Engineer: The target is thioredoxin from Clostridium: MIHLEEKDFDNEVRNYDGVVLIDFWATWCAPCKMIAPIVEALSKEITEVKFAKVDVDKNPAIANEFKIASIPTLKIFKAGEVVDTLVGFRPKEEIEALIRKHL

The starting nanobody, numbered sequentially, is: QVQLVESGGGLVQAGGSLRLSCTASGYTGSIEPMAWYRQAPGKERELVAAITRGGDTKYADSVKGRFTISRDNTKNTVSLQMDSLKPEDTAVYYCNAAVFDEEYLAFILFWGQGTQVTVSS

Analyst: Every structure and every change in binding discussed here is computed, not measured.

Engineer: The first round puts leucine in place of the binder's Pro33, which rests against target Trp28 from CDR1, and asparagine in place of its Lys58, which brushes target Thr27 and Asp57 from CDR2. What happens?

Analyst: The modelled interface deteriorates, so the starting design remains the baseline. Leu33 still meets Trp28, while Asn58 makes no lasting contact. Losing proline's rigidity or a positive charge near Asp57 could be responsible.

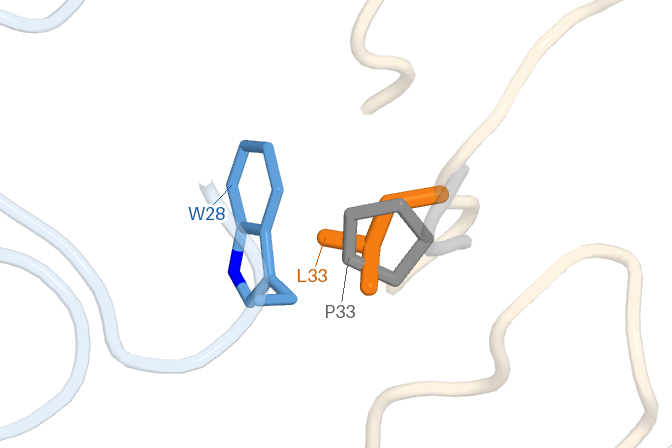
Leucine in place of Pro33 beside Trp28, with the old side chain gray, the new one orange and target residues blue. Each close-up shows one of several predicted models, with close polar atoms joined by dashes; some don't hold up in repeat predictions, and the text doesn't count them.

Engineer: In CDR3, Phe100 lies against target Pro31, and Tyr104 makes a backbone hydrogen bond with target Phe89. How about tyrosine in place of Phe100 and phenylalanine in place of Tyr104?

Analyst: Predicted affinity is about the same, and neither is kept. Tyr100 still covers Pro31, while Phe104 only grazes the target's Val87, Gly88 and Phe89. Moving a hydroxyl between these rings seems to matter little.

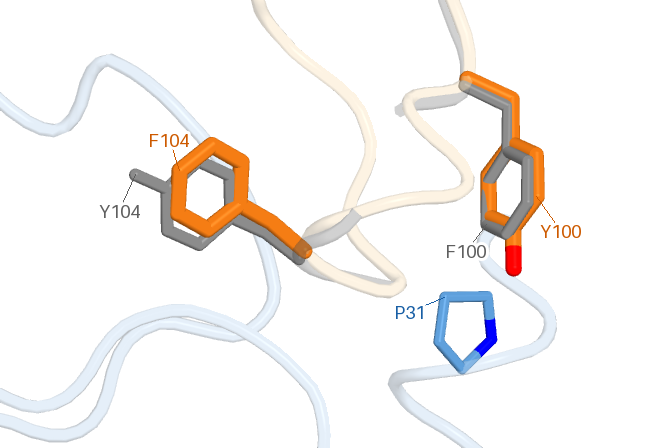
Tyrosine in place of Phe100 and phenylalanine in place of Tyr104, with target Pro31.

Engineer: What about lysine in place of Pro33, on target Trp28, and glycine in place of Ala106, a CDR3 residue skimming target Pro31, Ile71, Pro72 and Gly88?

Analyst: Computed binding goes up, and both mutations enter the baseline. Lys33 lies against Trp28 and forms a salt bridge with target Asp57. The binder's Glu32 now reaches Trp28 and its Tyr104 reaches target Val87, although Phe100 leaves Pro31. Gly106 makes only light contact and may let the loop settle, but either mutation could be responsible.

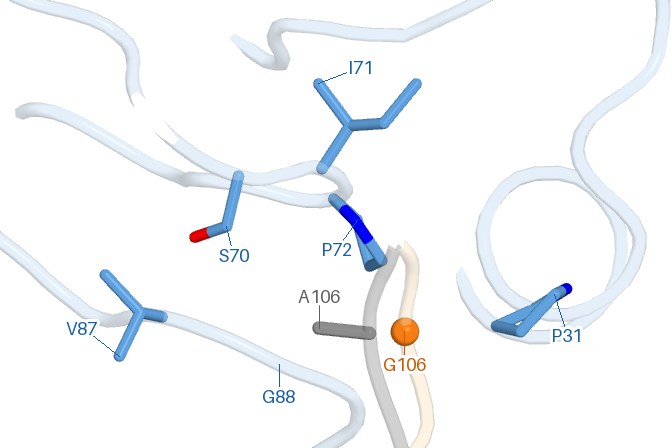
Glycine in place of Ala106, near target Pro31, Ile71, Pro72 and Gly88.

Engineer: Next is leucine in place of Thr52, which grazes target Trp28 from CDR2, with phenylalanine in place of Leu105, lightly touching target Pro31, Pro72, Gly88 and Phe89.

Analyst: This is expected to be a stronger binder, and it becomes the baseline. Leu52 presses against Trp28, and Phe105 spans Pro31, Met34 and Phe89. Both larger side chains probably help bury exposed hydrophobic surface.

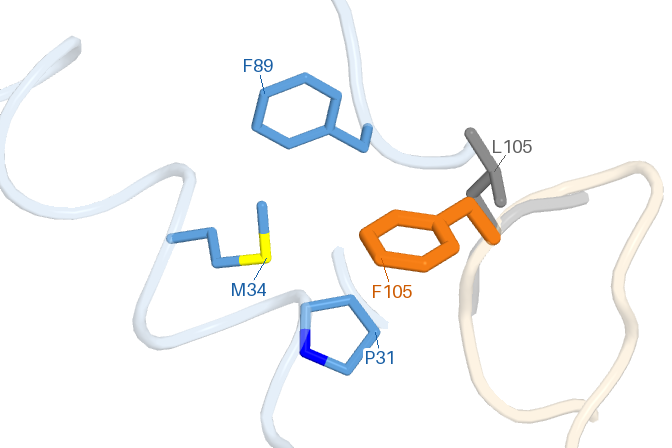
Phenylalanine in place of Leu105, with target Pro31, Met34 and Phe89.

Engineer: Ala98 in CDR3 sits against target Trp28, and Tyr104 has its backbone bond to target Phe89. What of glycine in place of Ala98 and isoleucine in place of Tyr104?

Analyst: The modelled interface improves, so both carry forward. Ile104 keeps the bond and nestles against target Val87. Gly98 hardly reaches Trp28, but the binder's Leu109 now packs there, suggesting that removing the methyl group makes room.

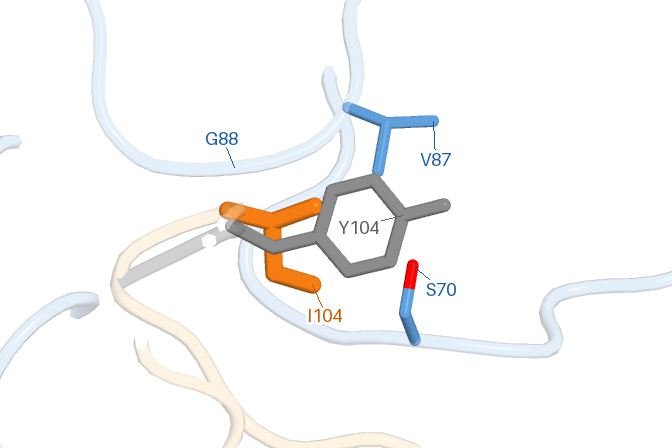
Isoleucine in place of Tyr104, near target Ser70, Val87 and Gly88.

Engineer: Consider isoleucine in place of Leu52, on target Trp28, and histidine in place of Leu109. That CDR3 leucine contacts target Trp28, Ala69 and Ile71 and bonds to Ala69's backbone.

Analyst: Predicted affinity is lower, and the baseline stands. Ile52 retains Trp28. His109 keeps the bond but no longer packs on Ala69, and the binder's framework Tyr37 loses target Asp57 and Pro60. A polar ring may suit this greasy patch poorly.

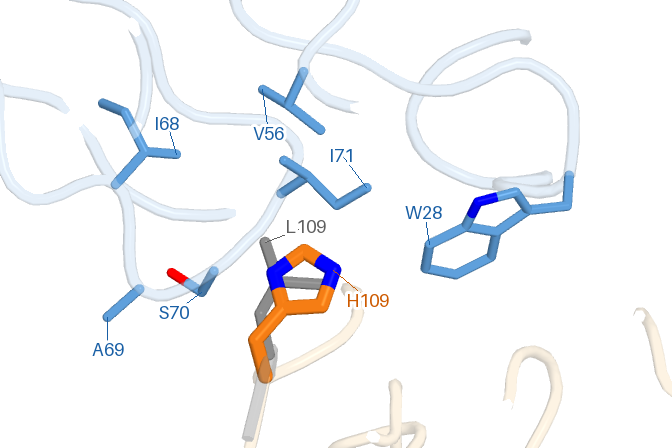
Histidine in place of Leu109, with target Trp28, Ala69 and Ile71.

Engineer: Phe105 covers target Pro31, Met34 and Phe89. Phe107 covers target Trp28, Cys29 and Pro31, with a backbone bond to Ile71. What does leucine in place of each do?

Analyst: Computed binding goes down, so both rings stay. Leu105 packs only against Phe89, also bonding to its backbone, and Leu107 keeps its bond but loses Pro31. The binder's Phe100 returns to Pro31, apparently without making up for the lost coverage.

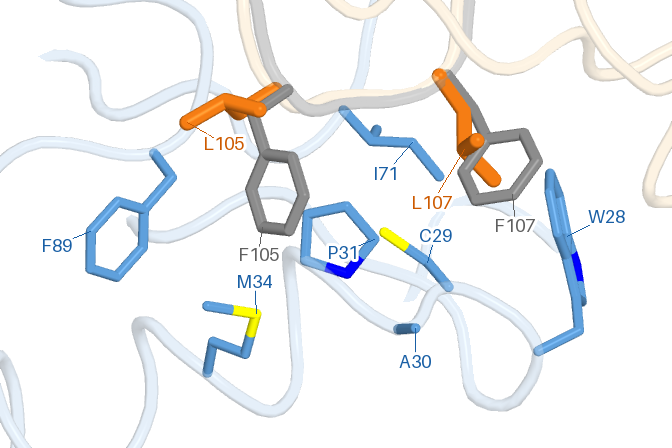
Leucines in place of Phe105 and Phe107, with target Trp28, Cys29, Pro31, Met34 and Phe89.

Engineer: And glutamate in place of Gly98, just touching target Trp28, with tyrosine in place of Ile104, which holds target Val87 and Phe89?

Analyst: The modelled interface deteriorates sharply, and both are dropped. Glu98 reaches Trp28 but brings negative charge close to target Asp57. The binder's Tyr37 loses its hydrogen bond to Asp57, Leu109 slips off Trp28 and Ile71, and Tyr104 misses Val87. Earlier baselines tolerate that tyrosine, so repulsion and crowding at 98 are the likelier causes.

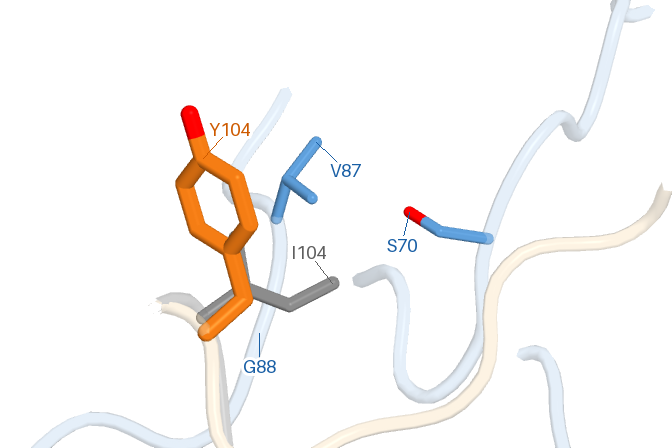
Tyrosine in place of Ile104, near target Ser70, Val87 and Gly88.

Engineer: Lys33 and Leu52 both touch target Trp28, and the lysine pairs with target Asp57. Suppose we have asparagine in place of Lys33 and isoleucine in place of Leu52?

Analyst: Predicted affinity barely moves, leaving the baseline as it is. Both still contact Trp28. The salt bridge disappears, while the binder's Lys58 gains a hydrogen bond to target Thr27. The bridge therefore looks dispensable, or at least replaceable.

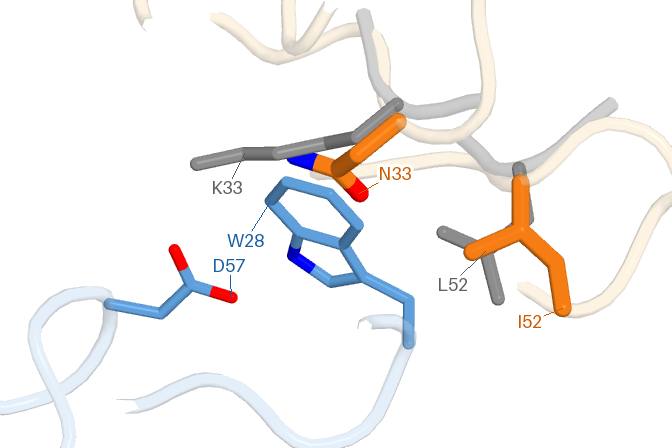
Asparagine in place of Lys33 and isoleucine in place of Leu52, with target Trp28 and Asp57.

Engineer: How does serine in place of Gly98, beside target Trp28, fare with aspartate in place of Phe107, the ring over target Trp28, Cys29 and Pro31?

Analyst: A weaker binder is expected, and neither is adopted. Ser98 meets Trp28 as the binder's Leu109 loses it. Asp107 keeps Trp28 and the backbone bond to target Ile71 but gives up Cys29 and Pro31. A short, charged side chain is probably poor cover for that nonpolar surface.

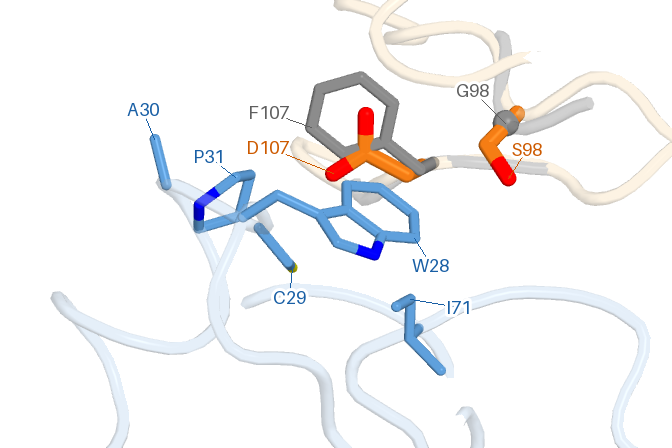
Serine in place of Gly98 and aspartate in place of Phe107, with target Trp28, Cys29 and Pro31.

Engineer: In CDR3, Glu102 has no stable contact, and Ile108 brushes target Ala69 and Ser70. What about proline in place of Glu102 and valine in place of Ile108?

Analyst: Computed binding is essentially unchanged, and so is the baseline. Pro102 stays clear and Val108 brushes the same pair, so these side chains probably contribute little.

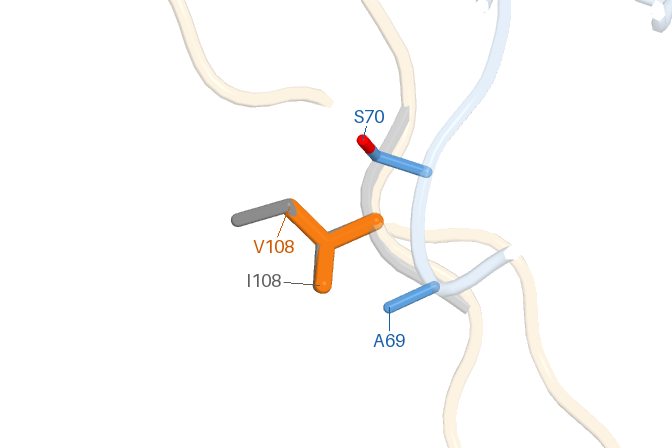
Valine in place of Ile108, with target Ala69 and Ser70.

Engineer: Now take isoleucine in place of Gly98, at the edge of target Trp28, and valine in place of Ile104, against target Val87.

Analyst: Predicted affinity is much lower, and the pair is discarded. No reliable binding arrangement emerges, so contacts cannot explain it. Branched bulk at 98 is a plausible suspect, since valine is a modest change at 104.

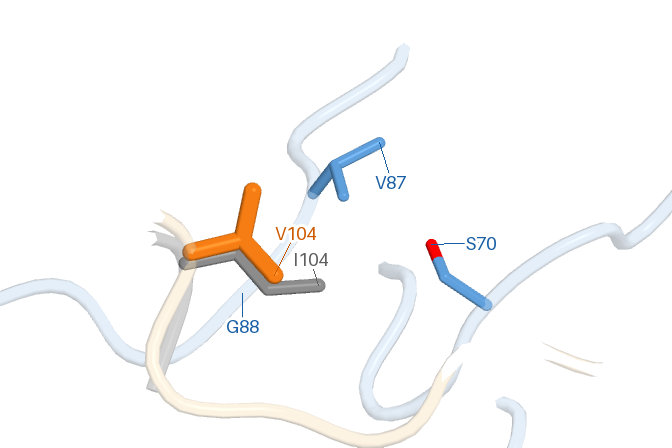
Valine in place of Ile104, near target Ser70, Val87 and Gly88.

Engineer: What about isoleucine in place of both Leu52, on target Trp28, and Phe105, on target Pro31, Met34 and Phe89?

Analyst: The modelled interface holds roughly level, and the baseline stays. Ile52 keeps Trp28. Ile105 loses Met34 but retains Pro31 and Phe89, adding a backbone bond to the latter. Position 105 apparently need not be aromatic.

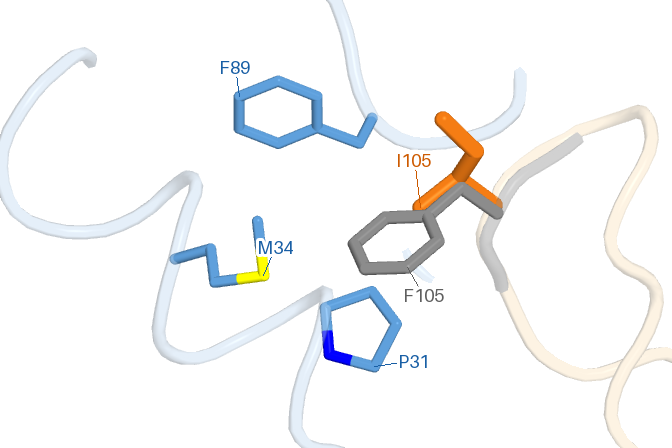
Isoleucine in place of Phe105, with target Pro31, Met34 and Phe89.

Engineer: Gly106 skims target Pro31, Ile71 and Pro72, while Phe107 covers target Trp28, Cys29 and Pro31. What follows from lysine in place of Gly106 and leucine in place of Phe107?

Analyst: Computed binding goes down steeply, so neither is kept. Leu107 preserves the ring's contacts. Lys106 extends to target Ser70 and Val87, and the binder's Ile104 loses both Val87 and its bond to target Phe89. The lysine seems to displace that part of the loop.

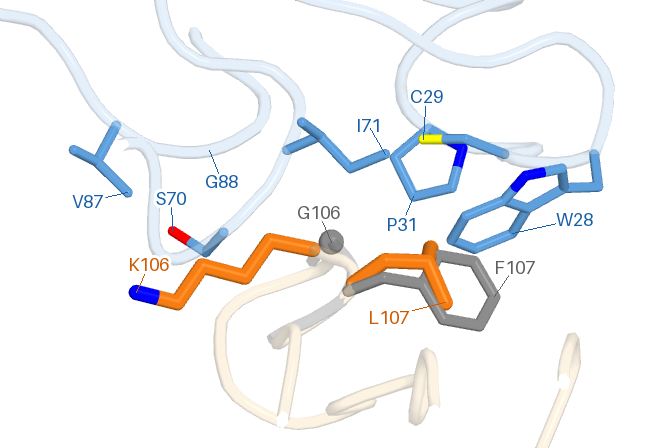
Lysine in place of Gly106 and leucine in place of Phe107, with target Trp28, Pro31, Ser70 and Val87.

Engineer: And glutamate in place of Gly106, near target Pro72, with lysine in place of Leu109, among target Trp28, Ala69 and Ile71?

Analyst: This is expected to be a far weaker binder and is set aside. Its placement is too uncertain to read contacts from, though burying charges on largely nonpolar surface could be costly.

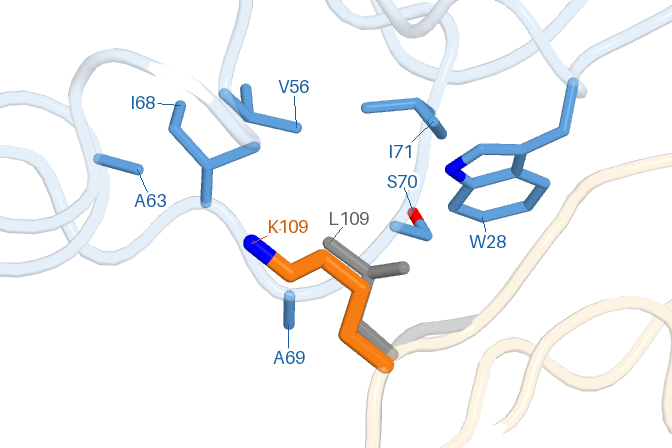
Lysine in place of Leu109, with target Trp28, Ala69 and Ile71.

Engineer: How about proline in place of Gly106 and tyrosine in place of Phe107, the neighbors that share target Pro31?

Analyst: Predicted affinity is far lower, and the baseline holds. Tyr107 reproduces the phenylalanine's contacts. Pro106 meets target Ser70, while the binder's Ile104 and Phe105 both lose target Phe89, and Ile104 also leaves Val87. Proline may forbid a backbone shape that glycine allows.

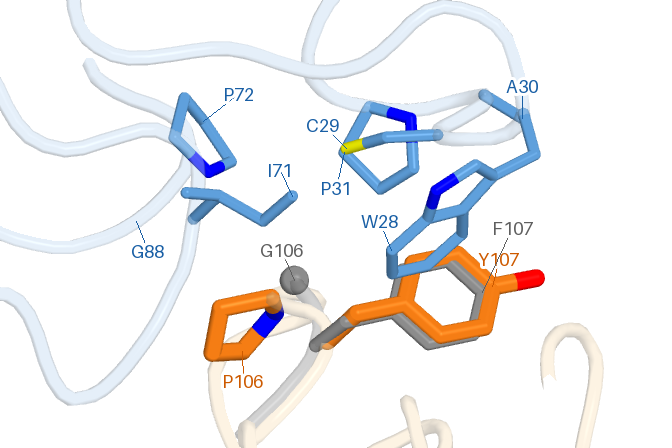
Proline in place of Gly106 and tyrosine in place of Phe107, with target Trp28, Pro31, Ile71 and Pro72.

Engineer: Take arginine in place of Phe105, on target Pro31, Met34 and Phe89, and tryptophan in place of Leu109, on target Trp28, Ala69 and Ile71.

Analyst: The modelled interface deteriorates, and neither carries forward. Arg105 holds only Phe89. Trp109 adds target Val56, but the binder's Tyr37 leaves target Pro60. Lost hydrophobic cover at 105 or excess bulk at 109 could account for it.

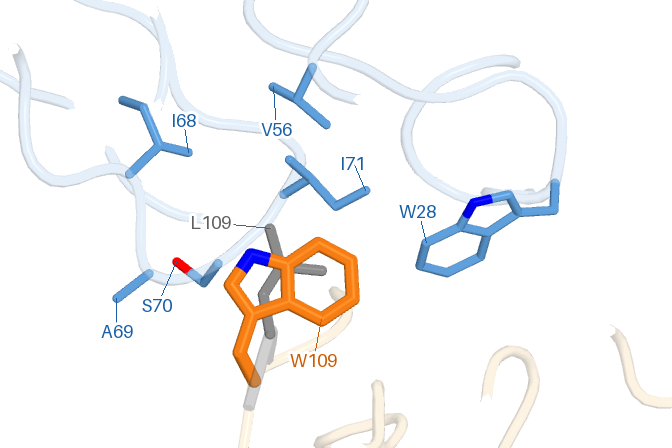
Tryptophan in place of Leu109, with target Trp28, Val56, Ala69 and Ile71.

Engineer: What about arginine in place of the binder's Lys58, currently without steady contact, and phenylalanine in place of Gly106, lightly touching target Pro31, Ile71 and Pro72?

Analyst: Computed binding goes down heavily, so both are dropped. Arg58 approaches the target's own Lys58, bringing positive charges together. Phe106 lands on target Ser70, Val87 and Gly88, and the binder's Ile104 again loses Val87 and target Phe89. Repulsion and crowding may both contribute.

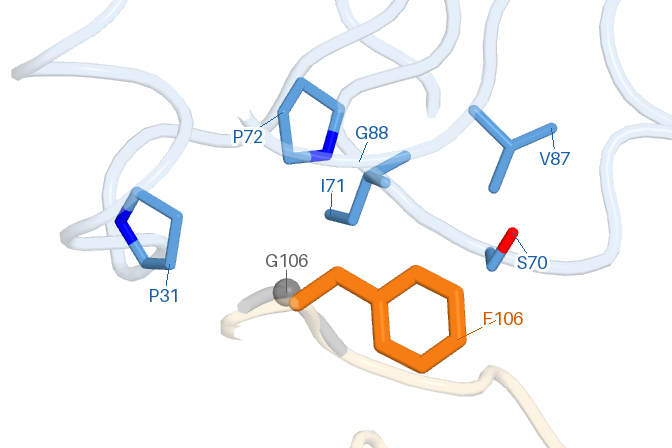
Phenylalanine in place of Gly106, with target Ser70, Val87 and Gly88.

Engineer: Which design comes out best overall?

Analyst: The baseline from round five, with Lys33, Leu52, Gly98, Ile104, Phe105 and Gly106. Its interface is confidently modelled, and its predicted affinity is far higher than the starting design's: QVQLVESGGGLVQAGGSLRLSCTASGYTGSIEKMAWYRQAPGKERELVAAILRGGDTKYADSVKGRFTISRDNTKNTVSLQMDSLKPEDTAVYYCNAGVFDEEIFGFILFWGQGTQVTVSS

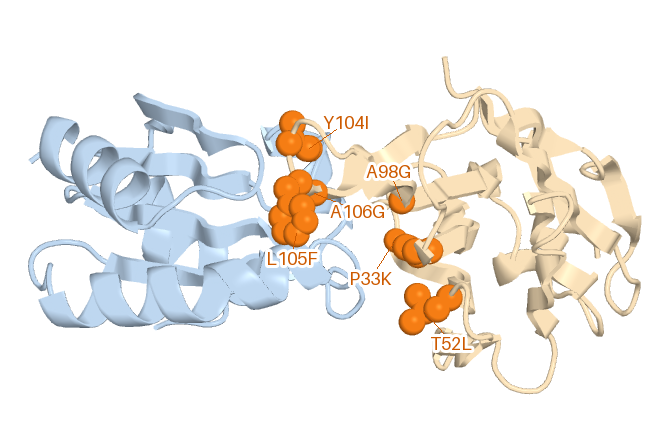
The final complex, with the target pale blue, the binder pale orange and side chains that differ from the start as orange spheres.

Engineer: So what does this target want from a binder?

Analyst: The predictions favor surrounding target Trp28, here with binder residues 32, 33, 52, 107 and 109. CDR3 anchors itself through backbone bonds from 104, 107 and 109 to target Phe89, Ile71 and Ala69. The preferred side chains are hydrophobic: isoleucine at 104, phenylalanine or isoleucine at 105, phenylalanine at 107, leucine at 109, and leucine or isoleucine at 52. From the framework, Tyr37 holds target Asp57 and Pro60, and Glu44 meets target Ala61. Positions 33, 102 and 108 allow some variation.

They also favor glycine at 98 and 106, where the loop seems to need room. They argue against bulk at either position, proline at 106, negative charge near target Asp57, and charged side chains on the hydrophobic patches. Since the mutations all come in pairs, each single-position preference remains an inference.